# Fitting a minibinder to a flavin reductase-like protein

How does a small protein grip a surface that mixes aromatic rings, charged side chains and exposed backbone? Rings favor nonpolar company, charges favor their opposites, and buried backbone groups need hydrogen-bond partners. Our target, a flavin reductase-like domain-containing protein from an unclassified Selenomonas, presents all of these together.

Here is the target: MDIQDFQTHPFTKFDKEWALLTAGVEGDFNSMTISWGGMGTMWNKPVVFLVVRPVRYTYEFMGRHDEITVSFYDDKYKKALGVFGSKSGRDIDKAKEAGLMPKALSAGVTYDEAKETIVCRKLFMQQLDKDSFPELALQFYNGEENPAHYLVIAEVTDIIA

And here is the starting binder, of 94 residues: SEKEKLLEEARELAEKLEEKIKEAEEAGNPNAVKFYNSMYEILKEILAQDEIDLEKVREYLDDQHSNFFQGGSEDDQQLYGKLYVIFQDYYDLQ

Every structure and binding effect here comes from computation, with nothing measured.

The binder faces the target with helix 3, helix 4 and the loop between them. At each step, we compare a variant with the current lead, the best design so far. Mutations always belong to the binder.

## 1. Positions 69 and 70

With p.Phe69Tyr/p.Gln70Asn, the predicted interface is far worse than that of the starting design. Originally, the loop's Phe69 rests against target Trp18 and Thr33, while Gln70 lies along target Ile34, Ser35 and Trp36 and hydrogen-bonds to the Val51 backbone. The variant has no reliable modelled placement, so we cannot tell whether the added hydroxyl or the shortened amide is responsible.

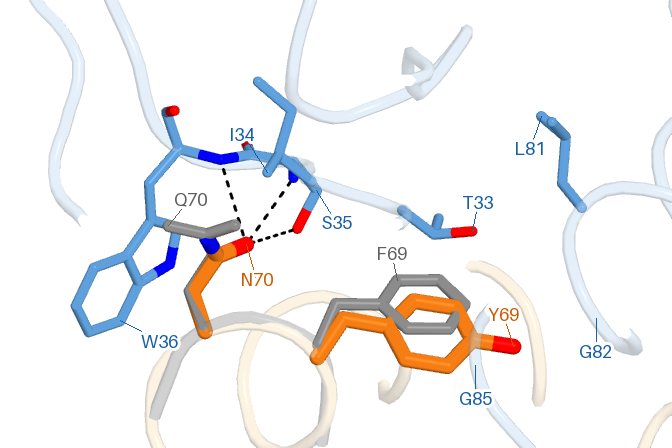
Binder p.Phe69Tyr/p.Gln70Asn near target Thr33, Ile34, Ser35 and Trp36, with old side chains gray, new ones orange and target residues blue. Here and below, any dashes link polar atoms that lie close in one sampled model; the description keeps to bonds found in a majority of the models.

## 2. Positions 27 and 77

The pair p.Ala27Glu/p.Gln77Ser is predicted to be favorable, and becomes the current lead. On helix 4, Gln77 hydrogen-bonds to target Arg56, whereas the shorter serine bonds to the target's Gly85 backbone. Position 27, on helix 1, has no lasting contact either way. The serine is the plausible contributor, though it is not tested alone.

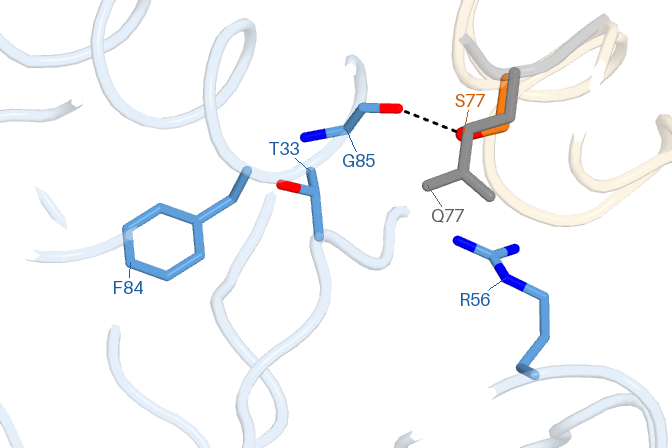
Binder p.Gln77Ser near target Arg56 and Gly85.

## 3. Position 65

Variant p.His65Lys has lower predicted affinity than the current lead, which stays. On helix 3, histidine nestles against target Asp15, Trp18 and Ser35, hydrogen-bonding to Asp15 and Ser35. Lysine gains a salt bridge to Asp15, but loses the Ser35 bond and brings its positive charge close to target Lys16. Those costs probably outweigh the new bridge.

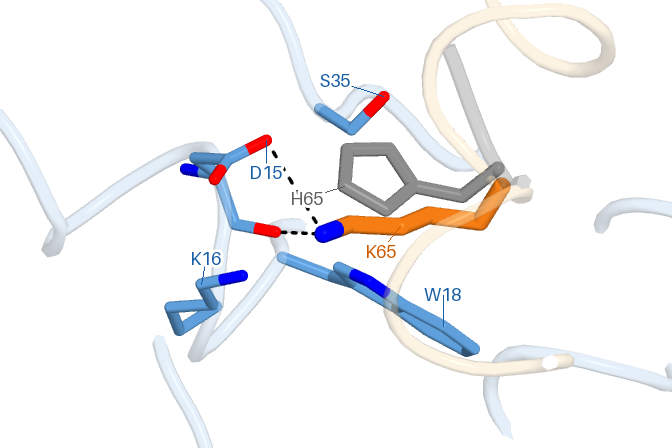
Binder p.His65Lys among target Asp15, Lys16, Trp18 and Ser35.

## 4. Positions 81 and 85

The modelled interface for p.Gly81Ala/p.Val85Ala is far worse than the current lead's, so we drop it. On helix 4, Val85 covers target Lys79, Gly82 and Val83; alanine only grazes Lys79. Meanwhile, the methyl added at 81 presses against target Ser86, and binder Ser77 and Gly72 lose hydrogen bonds. Lost packing, crowding or both could explain this.

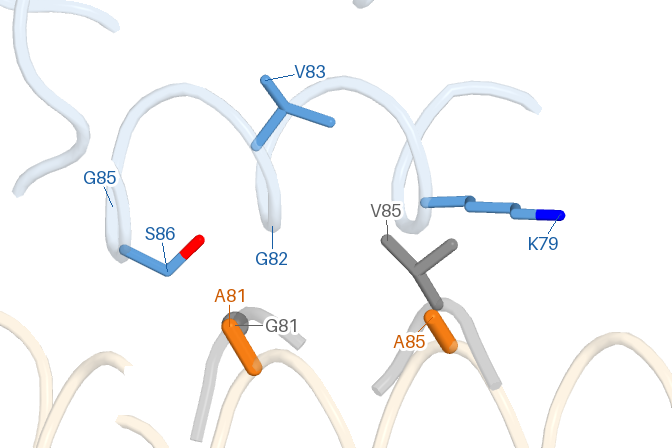
Binder p.Gly81Ala/p.Val85Ala beside target Lys79, Gly82, Val83 and Ser86.

## 5. Position 70

Mutation p.Gln70Glu is computed to be unfavorable and is left behind. Glutamate keeps the packing against target Ile34, Ser35 and Trp36, and even gains hydrogen bonds to the backbone of Ser35 and Trp36, but loses the bond to Val51. A carboxylate cannot donate a hydrogen bond as an amide does, and it may also be costly to bury here.

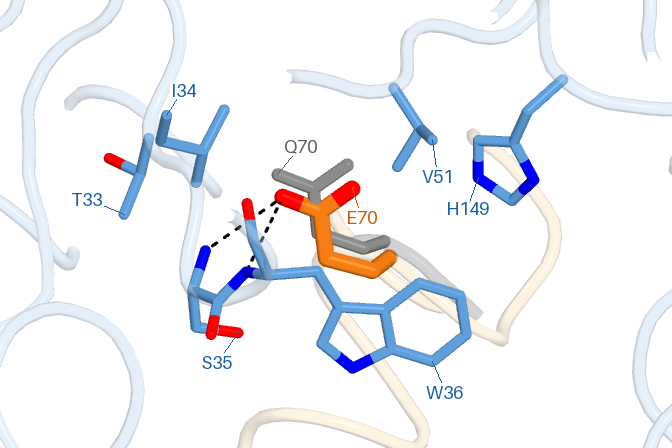
Binder p.Gln70Glu near target Ile34, Ser35, Trp36 and Val51.

## 6. Positions 69, 70 and 85

For p.Phe69Lys/p.Gln70Glu/p.Val85Ala, predicted affinity falls far below that of the current lead, which remains. No dependable bound arrangement emerges. The variant replaces the ring beside target Trp18 with a charge, repeats the glutamate and trims the valine facing target Val83. Glutamate alone is already unfavorable; the further damage cannot be divided between the other mutations.

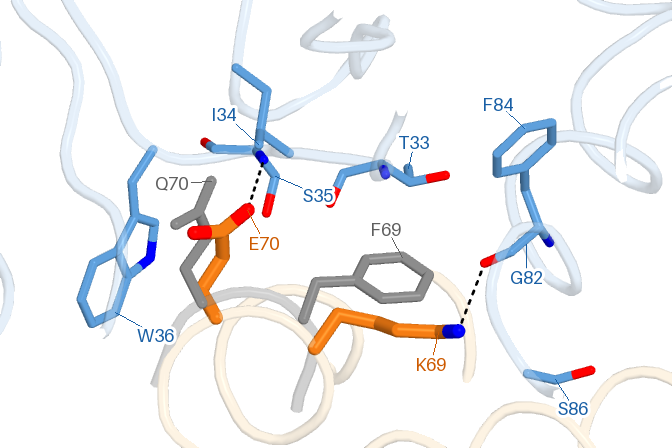
Binder p.Phe69Lys/p.Gln70Glu near target Thr33, Ile34, Ser35 and Trp36.

## 7. Positions 35 and 91

With p.Phe35Arg/p.Tyr91Glu, the predicted interface is better than the current lead's, and we carry both mutations forward. Neither position, on helices 2 and 4 respectively, touches the target consistently before or after. Elsewhere, binder Ser66 trades packing for a hydrogen bond with target Trp36, and binder Arg58 loses its salt bridge to target Asp75. These contacts do not clearly explain the gain.

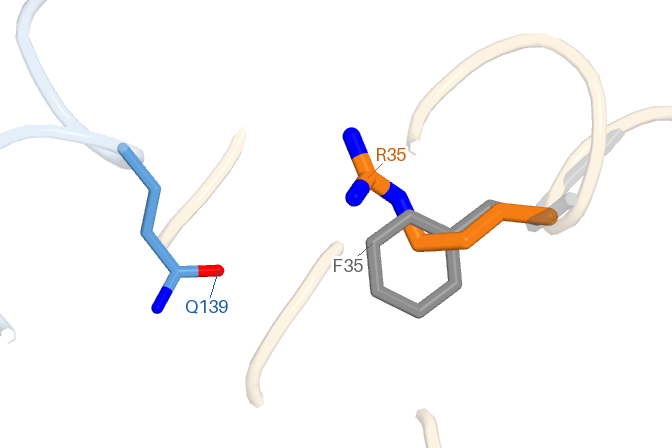
Binder p.Phe35Arg with target Gln139.

## 8. Positions 81 and 84

The pair p.Gly81Ser/p.Tyr84Gln is strongly unfavorable in the prediction and is discarded. On helix 4, Tyr84 lies against target Trp18, Lys78 and Lys79; glutamine keeps Trp18 and bonds to the Lys78 backbone, but gives up the packing on both lysines. Ser81 bonds to the target's Gly85 backbone, while binder Ser77 and Gln78 lose their bonds to it. As in step 4, a side chain at 81 may displace its neighbors, though again it is not isolated.

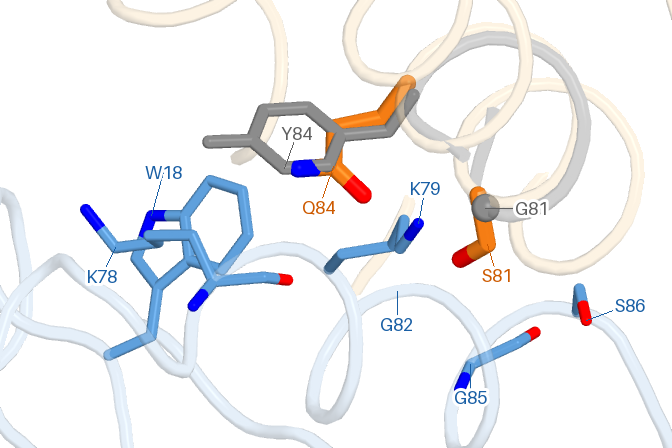
Binder p.Gly81Ser/p.Tyr84Gln near target Trp18, Lys78, Lys79 and Gly85.

## 9. Position 73

Variant p.Ser73His shows much lower predicted affinity, so the current lead stands. This loop serine sits against target Glu145, and its backbone hydrogen-bonds to target Asn146. Histidine loses both and meets target Val55 instead. The ring seems too bulky for the place that serine occupies.

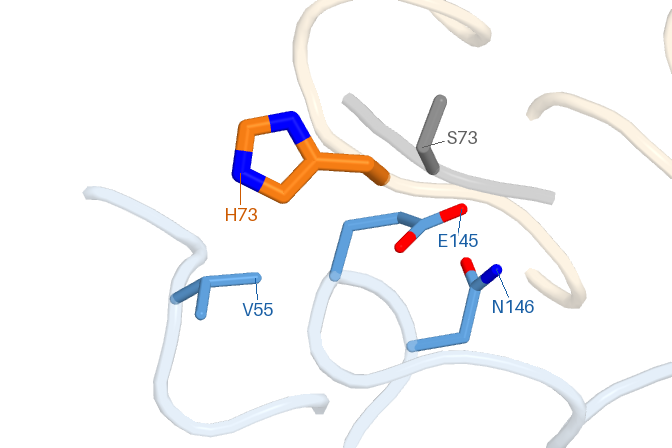
Binder p.Ser73His near target Val55, Glu145 and Asn146.

## 10. Position 41

The modelled interface for p.Glu41Gln is about equal to the current lead's, and we keep the glutamate. Neither residue at this helix 2 position makes lasting contact with the target, which is consistent with the charge mattering little.

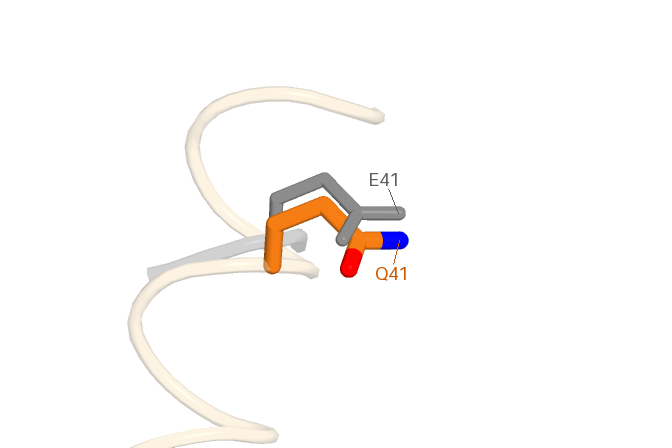
Binder p.Glu41Gln, with no target residue close enough to draw.

## 11. Positions 61, 70 and 80

The combination p.Leu61Ala/p.Gln70Ser/p.Tyr80Phe is predicted to be unfavorable and is set aside. Ser70 keeps hydrogen bonds to the backbone of target Ser35 and Trp36, but no longer reaches Ile34 or Val51. Either ring at 80, on helix 4, touches target Trp18, and position 61, on helix 3, has no persistent contact. The shortened side chain at 70 is a reasonable suspect.

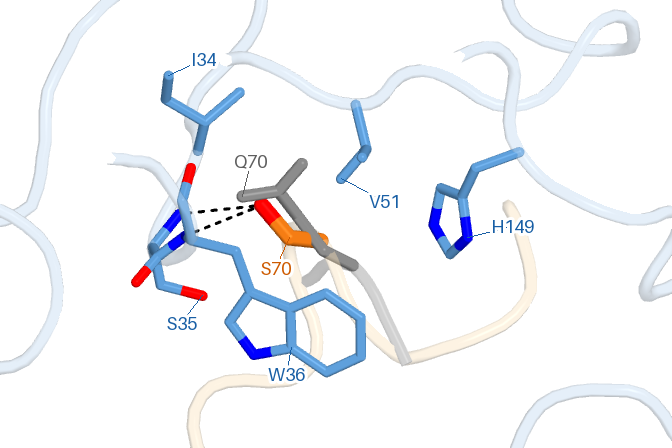
Binder p.Gln70Ser near target Ile34, Ser35, Trp36 and Val51.

## 12. Position 31

Variant p.Asn31Leu has higher predicted affinity and takes over as the current lead. Asparagine here, on helix 2, has no stable target contact, while leucine leans against target Gln139. One turn along, binder Arg35 from step 7 now hydrogen-bonds to that same glutamine. The nonpolar side chain appears to extend the interface and may help position the arginine.

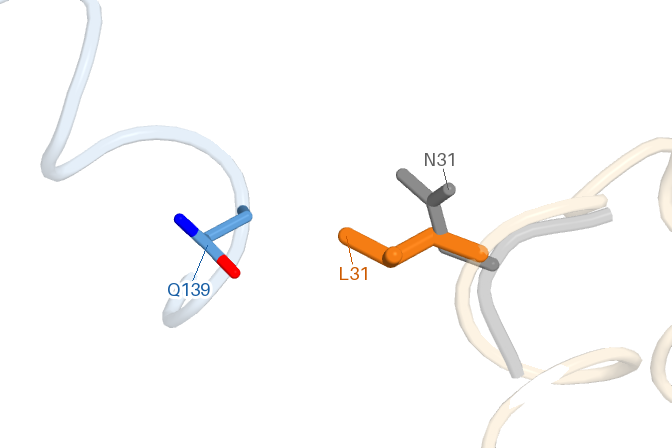
Binder p.Asn31Leu beside target Gln139.

## 13. Positions 23, 80 and 82

With p.Glu23Lys/p.Tyr80Phe/p.Lys82Thr, the computed interface is better than the current lead's, and all three are carried forward. On helix 1, Glu23 has no regular partner, but lysine forms a salt bridge with target Glu145. Phe80 touches target Trp18 more lightly than tyrosine does, and position 82, on helix 4, only brushes target Ser86 either way. The charge reversal is an attractive explanation, but it is not tested separately.

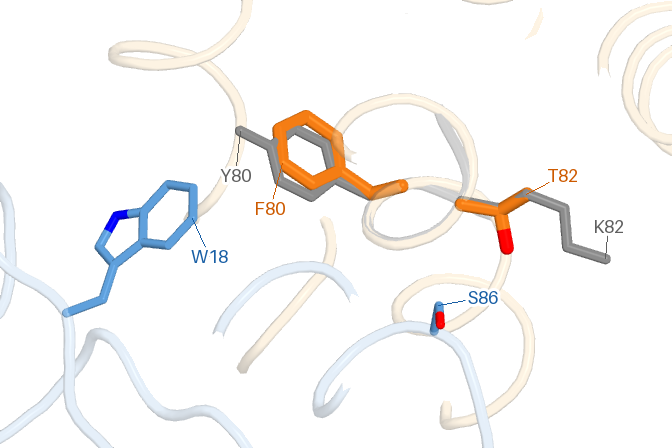
Binder p.Tyr80Phe/p.Lys82Thr near target Trp18 and Ser86.

## 14. Positions 60 and 70

The pair p.Tyr60Phe/p.Gln70Ser is modelled as unfavorable, and the current lead holds. Position 60, on helix 3, makes no sustained target contact with or without its hydroxyl. Ser70 again gives up target Ile34 and Val51, and binder His65 swaps its hydrogen bond from target Ser35 to Trp18. The effect of shortening position 70 may thus spread to its neighbors.

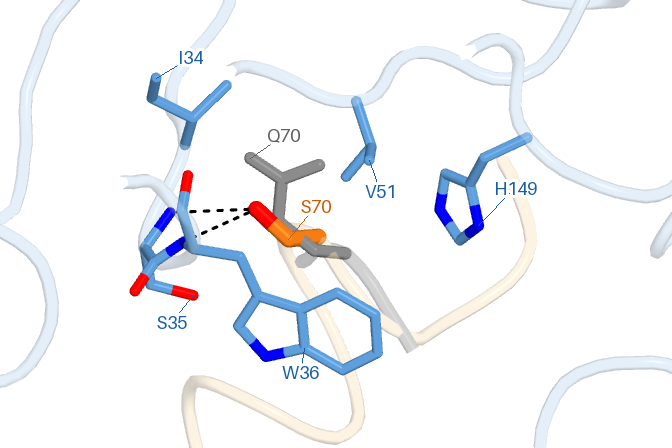
Binder p.Gln70Ser with target Ile34, Ser35, Trp36 and Val51.

## 15. Positions 41 and 70

For p.Glu41Gln/p.Gln70Ser, predicted affinity drops relative to the current lead, and neither mutation is kept. Serine loses the same contacts with target Ile34 and Val51. Because p.Glu41Gln was about neutral on an earlier lead and still lacks a target partner, this is our clearest evidence that position 70 needs glutamine's reach.

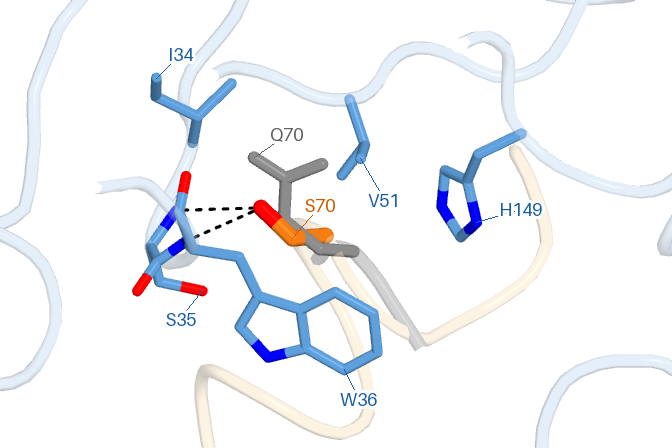
Binder p.Gln70Ser beside target Ile34, Trp36, Val51 and His149.

## 16. Positions 19, 39 and 84

The predicted interface for p.Glu19Lys/p.Met39Ala/p.Tyr84Ile is worse than the current lead's, which we retain. Isoleucine keeps tyrosine's contact with target Trp18 but exchanges Lys78 and Lys79 for Gly82. Positions 19 and 39, on helices 1 and 2, have no steady partners on the target, although they could matter within the binder. We cannot assign the loss to any one mutation.

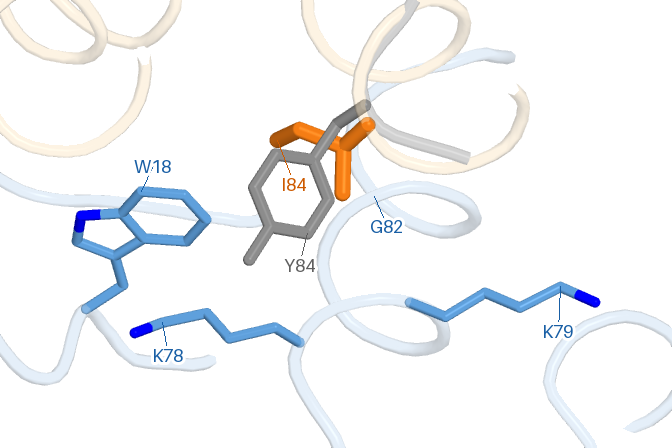
Binder p.Tyr84Ile among target Trp18, Lys78, Lys79 and Gly82.

## 17. Positions 67 and 70

The pair p.Asn67Ser/p.Gln70Ser is computed to be unfavorable and goes no further. On helix 3, Asn67 skims target Gln139 and Phe140, and serine skims only Phe140. Ser70 once more falls short of target Ile34 and Val51, and binder Lys23 loses its bridge to target Glu145. The result fits the other variants with serine at 70.

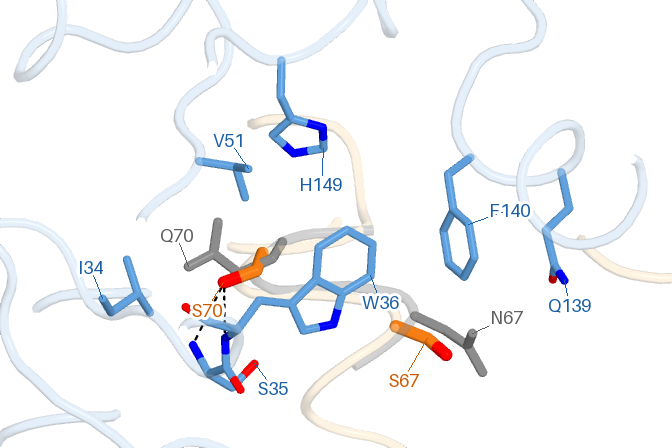
Binder p.Asn67Ser/p.Gln70Ser near target Ile34, Val51, Gln139 and Phe140.

## 18. Positions 84 and 88

Variant p.Tyr84Ile/p.Gln88Ser roughly matches the current lead in predicted affinity and does not replace it. Ile84 again meets target Trp18 and Gly82, while Ser88, on helix 4, preserves glutamine's contact with target Lys79. Isoleucine therefore seems tolerable, which suggests that the loss in step 16 comes from its companions, unless Ser88 compensates here.

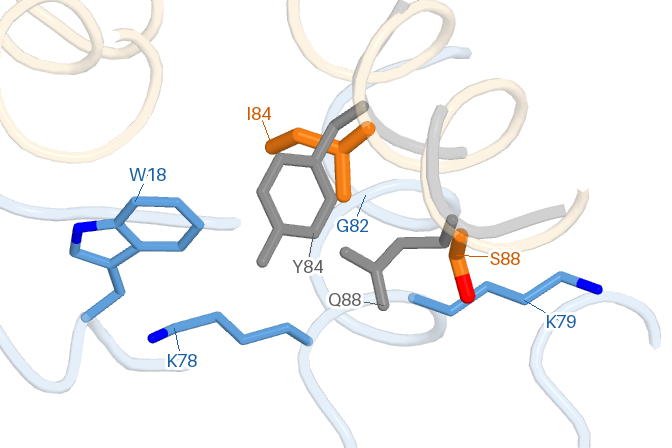
Binder p.Tyr84Ile/p.Gln88Ser near target Trp18, Lys78, Lys79 and Gly82.

## What this target wants

The best design is the lead from step 13, carrying p.Glu23Lys/p.Ala27Glu/p.Asn31Leu/p.Phe35Arg/p.Gln77Ser/p.Tyr80Phe/p.Lys82Thr/p.Tyr91Glu. Its interface is modelled with confidence and is predicted to be far better than the starting one.

Its sequence is: SEKEKLLEEARELAEKLEEKIKKAEEEGNPLAVKRYNSMYEILKEILAQDEIDLEKVREYLDDQHSNFFQGGSEDDSQLFGTLYVIFQDYEDLQ

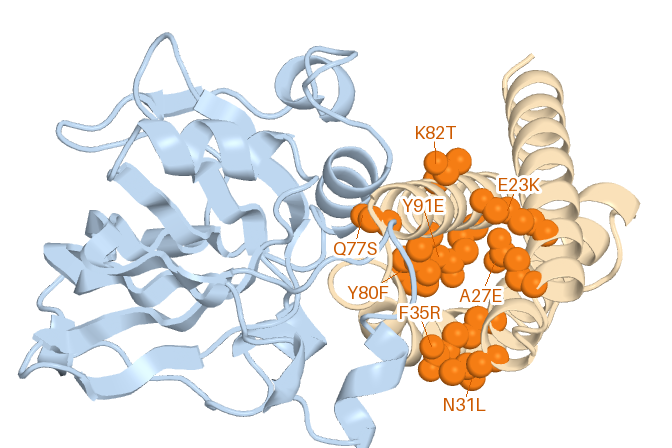
The final complex, with the target pale blue, the binder pale orange and side chains that differ from the start as orange spheres.

At the center, the predictions favor keeping the binder's loop intact: Phe69 against target Trp18 and Thr33, a long, neutral Gln70 reaching target Ile34 and Val51, Gly71 and Gly72 offering backbone to target Arg53, and a small Ser73 beside target Glu145. Just before the loop, they favor His65 between target Asp15 and Ser35.

Along helix 4, the favored designs have Ser77 bonding to the target's Gly85 backbone, glycine at 81, a sizable hydrophobic side chain at 84 against target Trp18, and Val85 over target Gly82 and Val83. Around the rim, binder Leu31 and Arg35 meet target Gln139, while binder Lys23, Glu74 and Asp89 pair with target Glu145, Arg90 and Lys79, respectively.

The predictions argue against lysine at 65, an acidic or shortened side chain at 70 and bulk at 73. More tentatively, since these mutations only appear in combination, they also argue against replacing Phe69, adding a side chain at 81 or trimming Val85.